# Reshaping a nanobody interface against a Halopiger protein

The starting design was a nanobody (VHH) modelled against a halobacterial output domain-containing protein from Halopiger, whose sequence here may represent a single domain. All structures were computer models, and the effect of each change on binding was judged by calculation rather than measured.

Target sequence: MEYEIDTDESASIAVVRALAAYTEARPEELDPLYNVIDPEALANLIDESKVAVRVEFEYCGYDVAIDAEKVYVDENVE

Starting nanobody: QVQLQESGGGLVQAGESLRLSCAASGGTDSIKMMGWFRQAPGKEREFVASITRSGIILYAMDFVKGRFTISRDNSKNTLYLQMNSLKPEDTAVYYCAAGDAPSLFARASSIDYWGQGTQVTVSS

Residues are numbered sequentially along each chain, without an antibody numbering scheme. The nanobody laid CDR2 and the framework just after it alongside a target strand. Its I57, Y59 and M61 made backbone-to-backbone hydrogen bonds with the target's E56, R54 and A52, respectively. Binder Y59 also rested against target E56, and binder M61 against target A52.

Beside this pairing lay a nonpolar patch. Binder I56 met the target's loop residue I37, while binder L58 lay against L45 in a target helix and V55 in the strand. From CDR3, L104 covered target I37, A41 and L45.

Each mutant was compared with the parent sequence, meaning the best design up to that point. All substitutions were in the nanobody.

## 1. G55A, L104N and A106G

The first mutant combined G55A in CDR2 with L104N and A106G in CDR3. G55 had grazed target E56, L104 had covered target I37, A41 and L45, and A106 had brushed target L45 and V53.

This mutant was a poorer predicted binder. A55 lightly touched target E56 and F57, but neither N104 nor G106 kept a lasting contact. A polar amide suits a nonpolar patch badly and glycine has no side chain to offer, so lost CDR3 packing was a likely cause, although the three effects could not be separated.

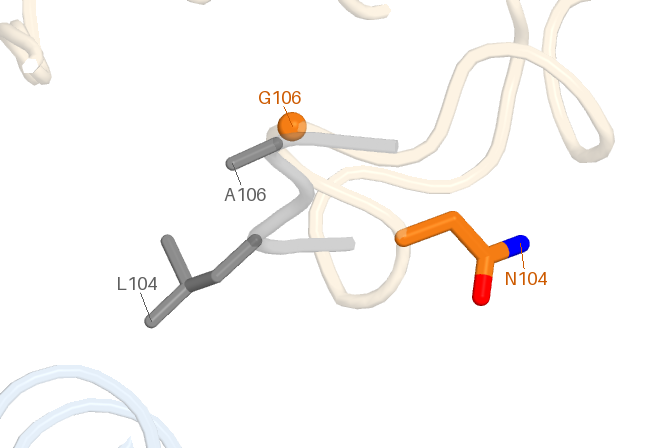
L104N and A106G with the old binder laid onto the new pose, old side chains in gray and new in orange; target residues, blue in these close-ups, are too distant to be drawn here. Only one of the repeated predictions is pictured each time, with dashes for its possible hydrogen bonds; some don't hold up in repeat predictions, and the text doesn't count them.

## 2. Y59F

Y59F removed the hydroxyl from the binder tyrosine that lay against target E56 and paired through its backbone with target R54.

Predicted affinity was lower. F59 kept both interactions, and binder L58 even added a contact with target V53, so the contacts did not explain the result. The hydroxyl may have suited the polar surroundings of the target's glutamate and arginine.

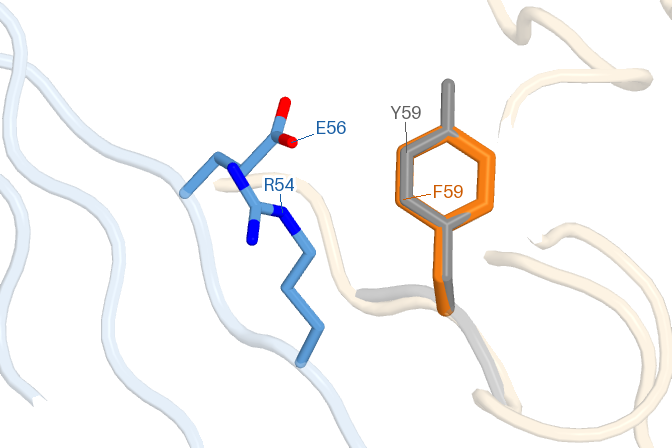
Y59F with target R54 and E56.

## 3. I56K

I56K put a lysine in place of the CDR2 isoleucine that rested on target I37.

The calculation strongly disfavored it, and the mutant could not be placed on the target with confidence. There were thus no reliable new contacts to read. Plausibly, a long, charged side chain was a poor substitute for a compact hydrocarbon against a nonpolar surface.

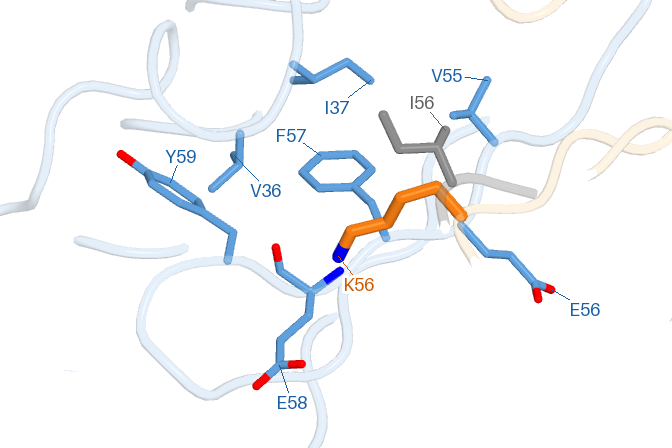
I56K laid onto the earlier design's pose, with target V36, I37, V55, E56, F57, E58 and Y59.

## 4. A106V

A106V added two methyl groups to a CDR3 alanine that had only skimmed target L45 and V53.

The mutant was expected to be a stronger binder. V106 now sat firmly against target L45, suggesting that valine filled nonpolar space that alanine had left open. A106V was carried into the parent sequence.

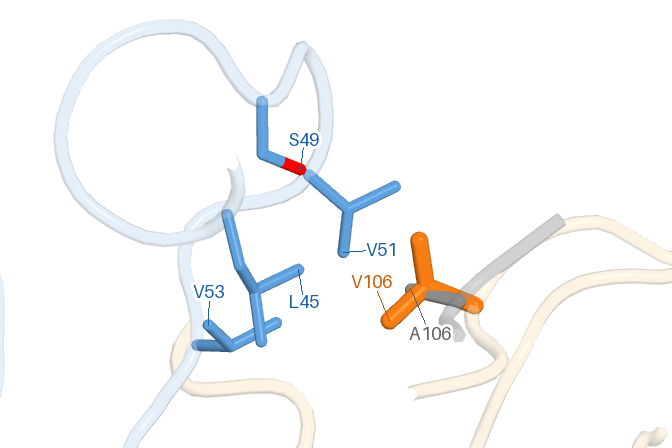
A106V with target L45, S49, V51 and V53.

## 5. Y59E

Y59E introduced an acid where the binder's tyrosine had leaned on target E56 and shared a backbone hydrogen bond with target R54.

This mutant ranked lower than the parent sequence. The backbone bond survived, but the ring's packing was gone and E59 placed a negative charge near target E56. Repulsion probably added to the cost of losing the tyrosine.

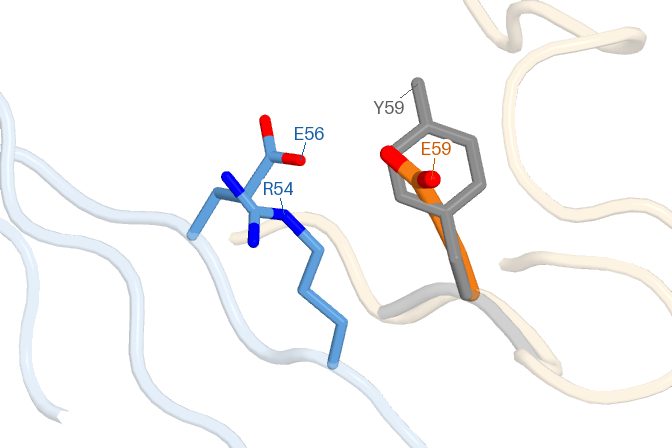
Y59E with target R54 and E56.

## 6. S54G

S54G trimmed a CDR2 serine that had made no persistent contact with the target.

Predicted affinity was essentially unchanged, and the substitution was not kept. G54 also stayed clear of the target, so neither the serine's hydroxyl nor glycine's extra flexibility appeared to matter much here.

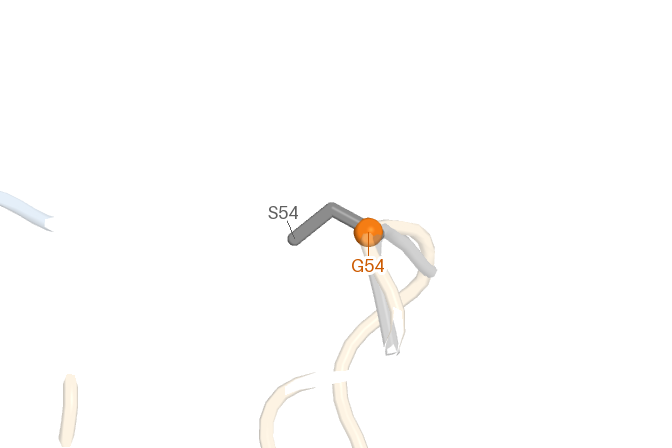
Close-up of S54G, with no target residue near enough to be drawn.

## 7. I56S, Y59V and L104F

Here I56S, Y59V and L104F were made together. In the parent sequence, I56 contacted target I37, Y59 engaged target R54 and E56, and L104 lay on target A41 and L45.

The combination was a far poorer predicted binder. S56 left target I37 and only grazed E56, F57 and E58. V59 touched target V55 but lost the backbone bond to R54 and the packing against E56. F104 covered target I37, A41 and L45. The disrupted CDR2 contacts seemed the likelier cause, and the merit of phenylalanine at 104 remained unknown.

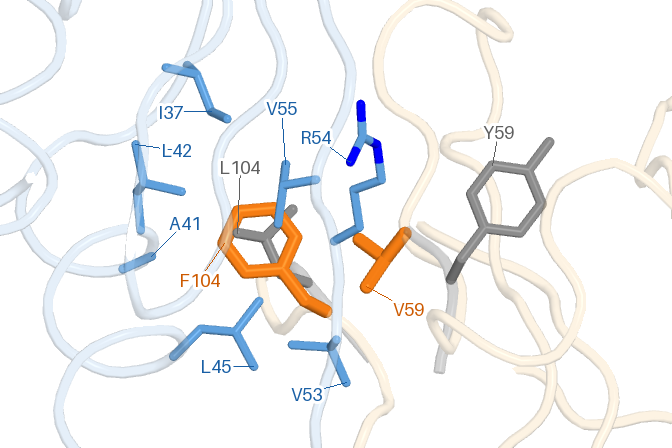
L104F and Y59V with target I37, A41, L42, L45, V53, R54 and V55.

## 8. I57K

I57K placed a positive charge at a CDR2 position whose contact was a backbone hydrogen bond to target E56.

The calculation showed no real preference, and the parent sequence stayed as it was. K57 kept the backbone bond and formed no salt bridge with the glutamate. Because this position worked through its main chain, it could apparently accept the lysine that had been so costly next door at 56.

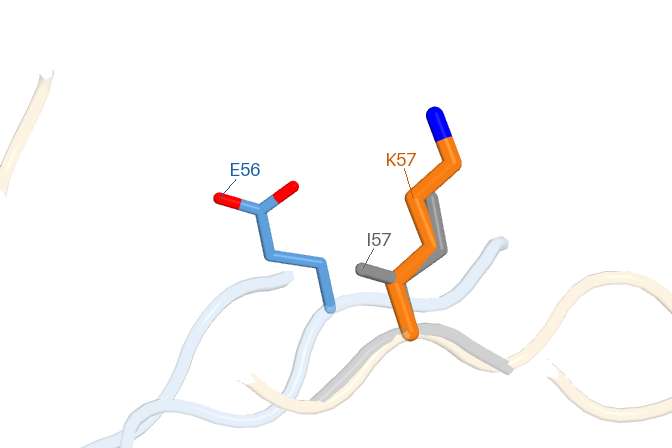
I57K with target E56.

## 9. R107A

R107A shortened a CDR3 arginine that had no regular partner on the target.

Predicted affinity was higher, and R107A joined A106V in the parent sequence. A107 made no lasting contact either, but its neighbor V106 gained one with target V51. The effect was probably indirect: removing a bulky, charged side chain may have let the loop settle closer to the nonpolar patch.

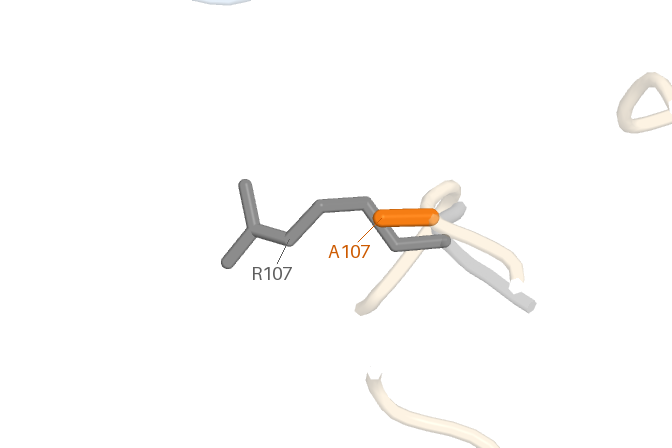
Close-up of R107A, with no target residue within drawing range.

## 10. G55S, I56L and L58Y

This mutant carried G55S, I56L and L58Y, all in CDR2. G55 had brushed target E56, I56 had rested on target I37, and L58 had lain against target L45 and V55.

It ranked far lower. Locally, contacts grew: S55 grazed target E56 and F57, L56 reached I37, V55 and F57, and Y58 met L45, V53 and V55. In CDR3, however, L104 lost target I37 and V106 lost target V51. The reshaped, bulkier CDR2 may have crowded CDR3 off their shared patch, though no single substitution could be blamed. Touching more residues with one loop did not ensure a better overall fit.

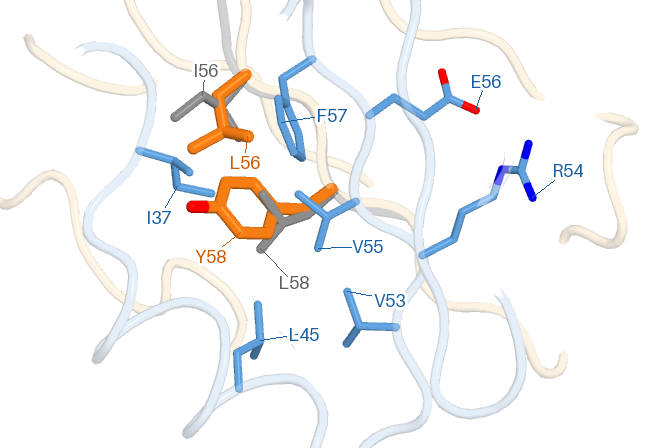
I56L and L58Y with target I37, L45, V53, R54, V55, E56 and F57.

## 11. Y59G

Y59G removed the whole side chain that had lain over target E56, at the binder position whose backbone paired with target R54.

The mutant was expected to be a much weaker binder. G59 retained the backbone bond but no longer covered target E56. Binder I56 gained target F57, while V106 lost target V51. Glycine probably both stripped away packing and loosened the paired strand. Together with the phenylalanine and glutamate results, this suggested that the entire tyrosine contributed, ring and hydroxyl alike.

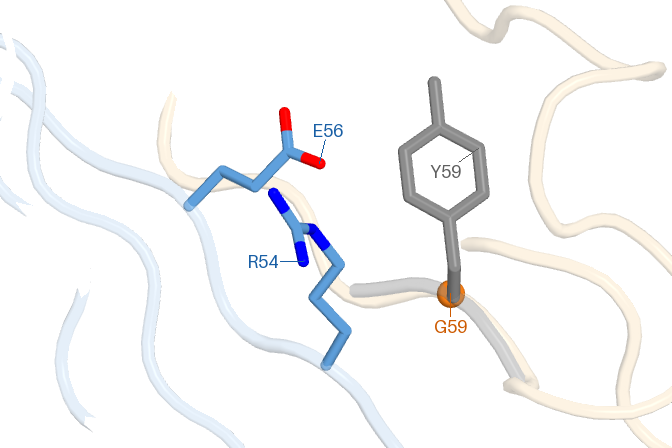
Y59G with target R54 and E56.

## 12. I57K, L58I and F105T

I57K and L58I in CDR2 were combined with F105T in CDR3. I57 had supplied the backbone bond to target E56, L58 had contacted target L45 and V55, and F105 had had no consistent target contact.

The calculation favored this mutant, and all three substitutions entered the parent sequence. K57 preserved the backbone bond, I58 added target V53 to L45 and V55, and binder I56 gained target F57. T105 remained off the interface.

Isoleucine's branching near the backbone suits a strand and may have improved the fit at 58. Since I57K alone had been neutral in an earlier parent, L58I or F105T was the likelier source of the gain, but neither was tested separately.

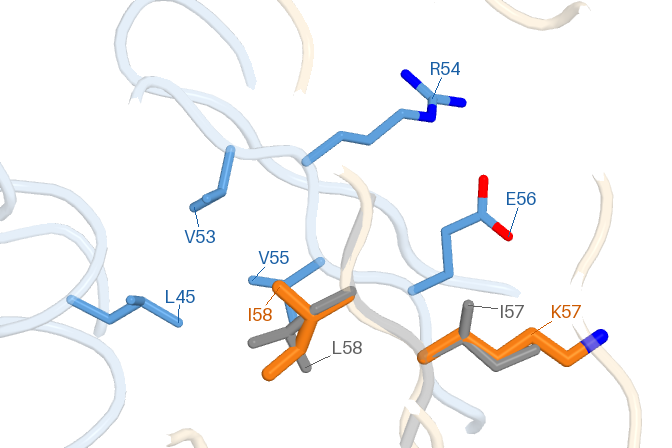
L58I and I57K with target L45, V53, R54, V55 and E56.

## 13. I56M, K57W and L104M

The next mutant joined I56M, K57W and L104M. Beforehand, I56 contacted target I37 and F57, K57 paired with target E56, and L104 covered target I37, A41 and L42.

Predicted affinity was far lower. The nanobody moved to a different position, with M56 and W57 making no sustained contact and M104 landing on target C60 and G61. All three new residues were hydrophobic, so that property alone was evidently insufficient. Flexible methionines may have anchored less well than the branched residues, or the large tryptophan may have disturbed the strand pairing.

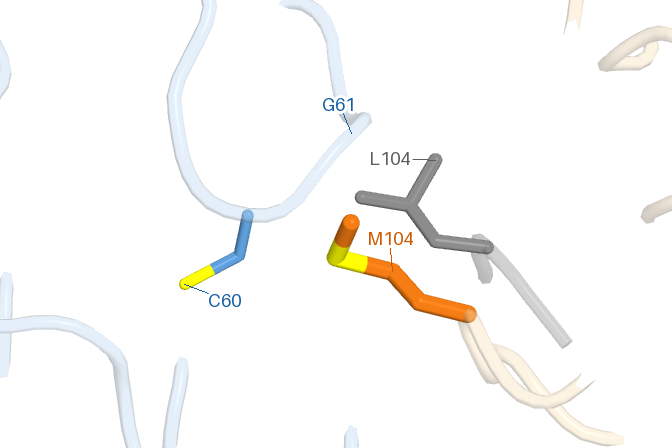
L104M with target C60 and G61, the old binder laid onto the new pose.

## 14. A108P

A108P introduced a proline into CDR3, replacing an alanine that had not engaged the target.

The two designs ranked about level, and A108 was retained. P108 likewise stayed away from the target. The loop seemed to tolerate a stiffer backbone here without benefiting from it.

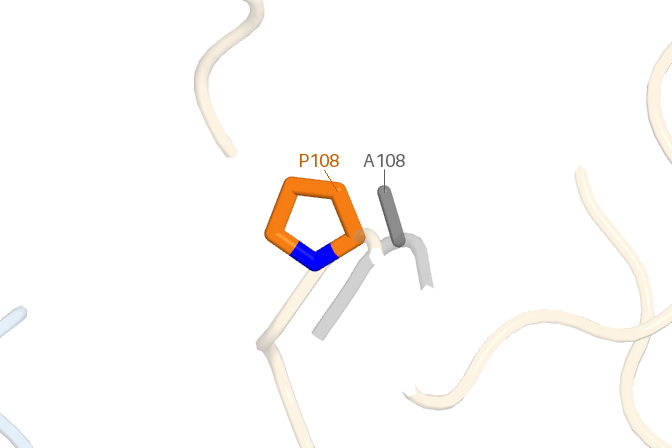
Close-up of A108P, with no target residue close enough to show.

## 15. I56P

I56P put proline at the CDR2 position that sat against target I37 and F57.

This substitution was disfavored by the calculation. P56 still contacted both residues, so the loss was not evident from its partners. The smaller ring may have filled the space less fully, or constrained the backbone just before the paired strand. As with the other replacements at 56, the result was consistent with a preference for isoleucine's particular shape.

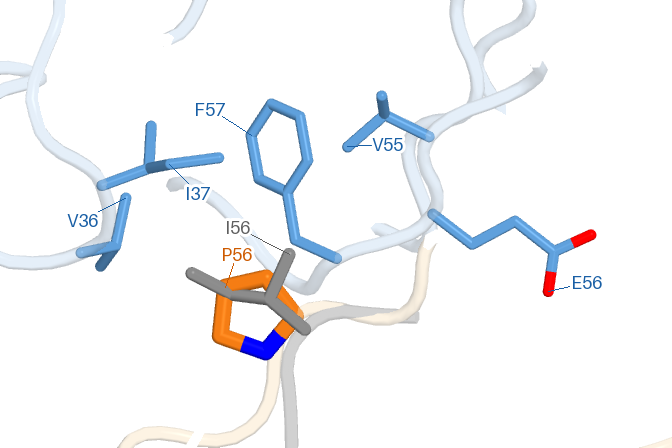
I56P with target V36, I37, V55, E56 and F57.

## 16. G99L

G99L added a hydrophobic side chain near the start of CDR3, where glycine had had no stable target contact.

The mutant was neither a better nor a poorer predicted binder, and it was set aside. L99 did not engage the target, which probably left its extra nonpolar surface with nothing to contribute to the interface.

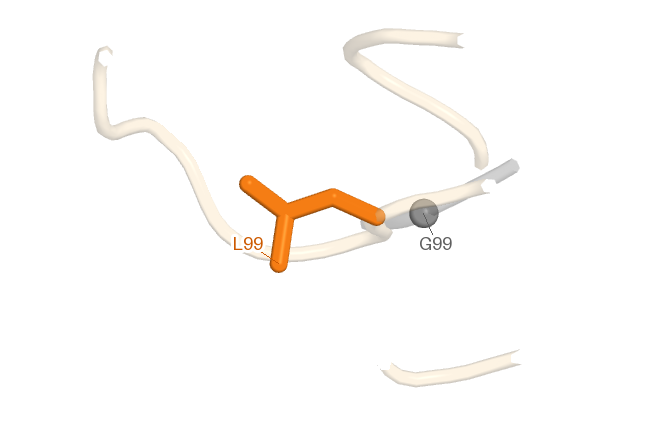
Close-up of G99L, with no target residue lying close enough to be drawn.

## The resulting design and what the target favored

The best design was mutant 12, which differed from the start by I57K, L58I, F105T, A106V and R107A. It was a far better predicted binder than the starting nanobody, and its interface was modelled with confidence.

Final nanobody: QVQLQESGGGLVQAGESLRLSCAASGGTDSIKMMGWFRQAPGKEREFVASITRSGIKIYAMDFVKGRFTISRDNSKNTLYLQMNSLKPEDTAVYYCAAGDAPSLTVAASSIDYWGQGTQVTVSS

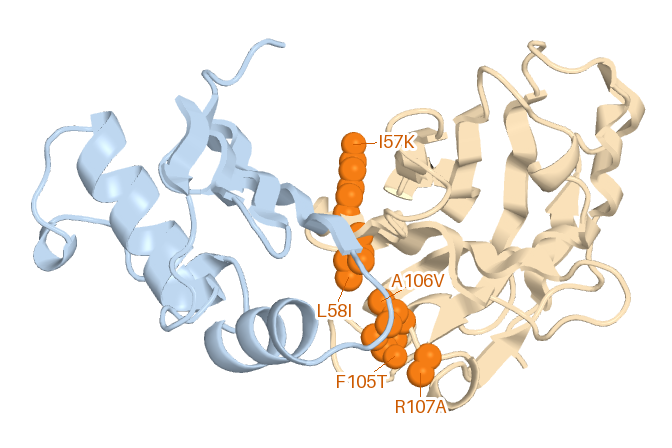
The whole final complex, with the target in pale blue, the binder in pale orange and the side chains that differ from the start as orange spheres.

The predictions favored an intact backbone pairing, from binder positions 57, 59 and 61 to target E56, R54 and A52. Position 57 accepted isoleucine or lysine, whereas 59 did best with tyrosine lying over target E56. Binder M61, never varied, ended up against target A52, V53, R54 and D67.

On the adjoining nonpolar patch, the calculation favored branched aliphatic side chains: binder I56 against target I37 and F57, I58 against L45, V53 and V55, L104 against I37, A41 and L42, and V106 against L45. Of these, only 56 and 106 were tested by single substitutions. Just off the interface, alanine was preferred to arginine at binder 107, while the changes at 54, 99 and 108 made little difference.

The predictions argued against lysine or proline at binder 56 and against phenylalanine, glycine or glutamate at 59, the last bringing a like charge close to target E56. More tentatively, since the evidence came from combined substitutions, they argued against a polar residue at 104 and against added CDR2 bulk that cost CDR3 its contacts.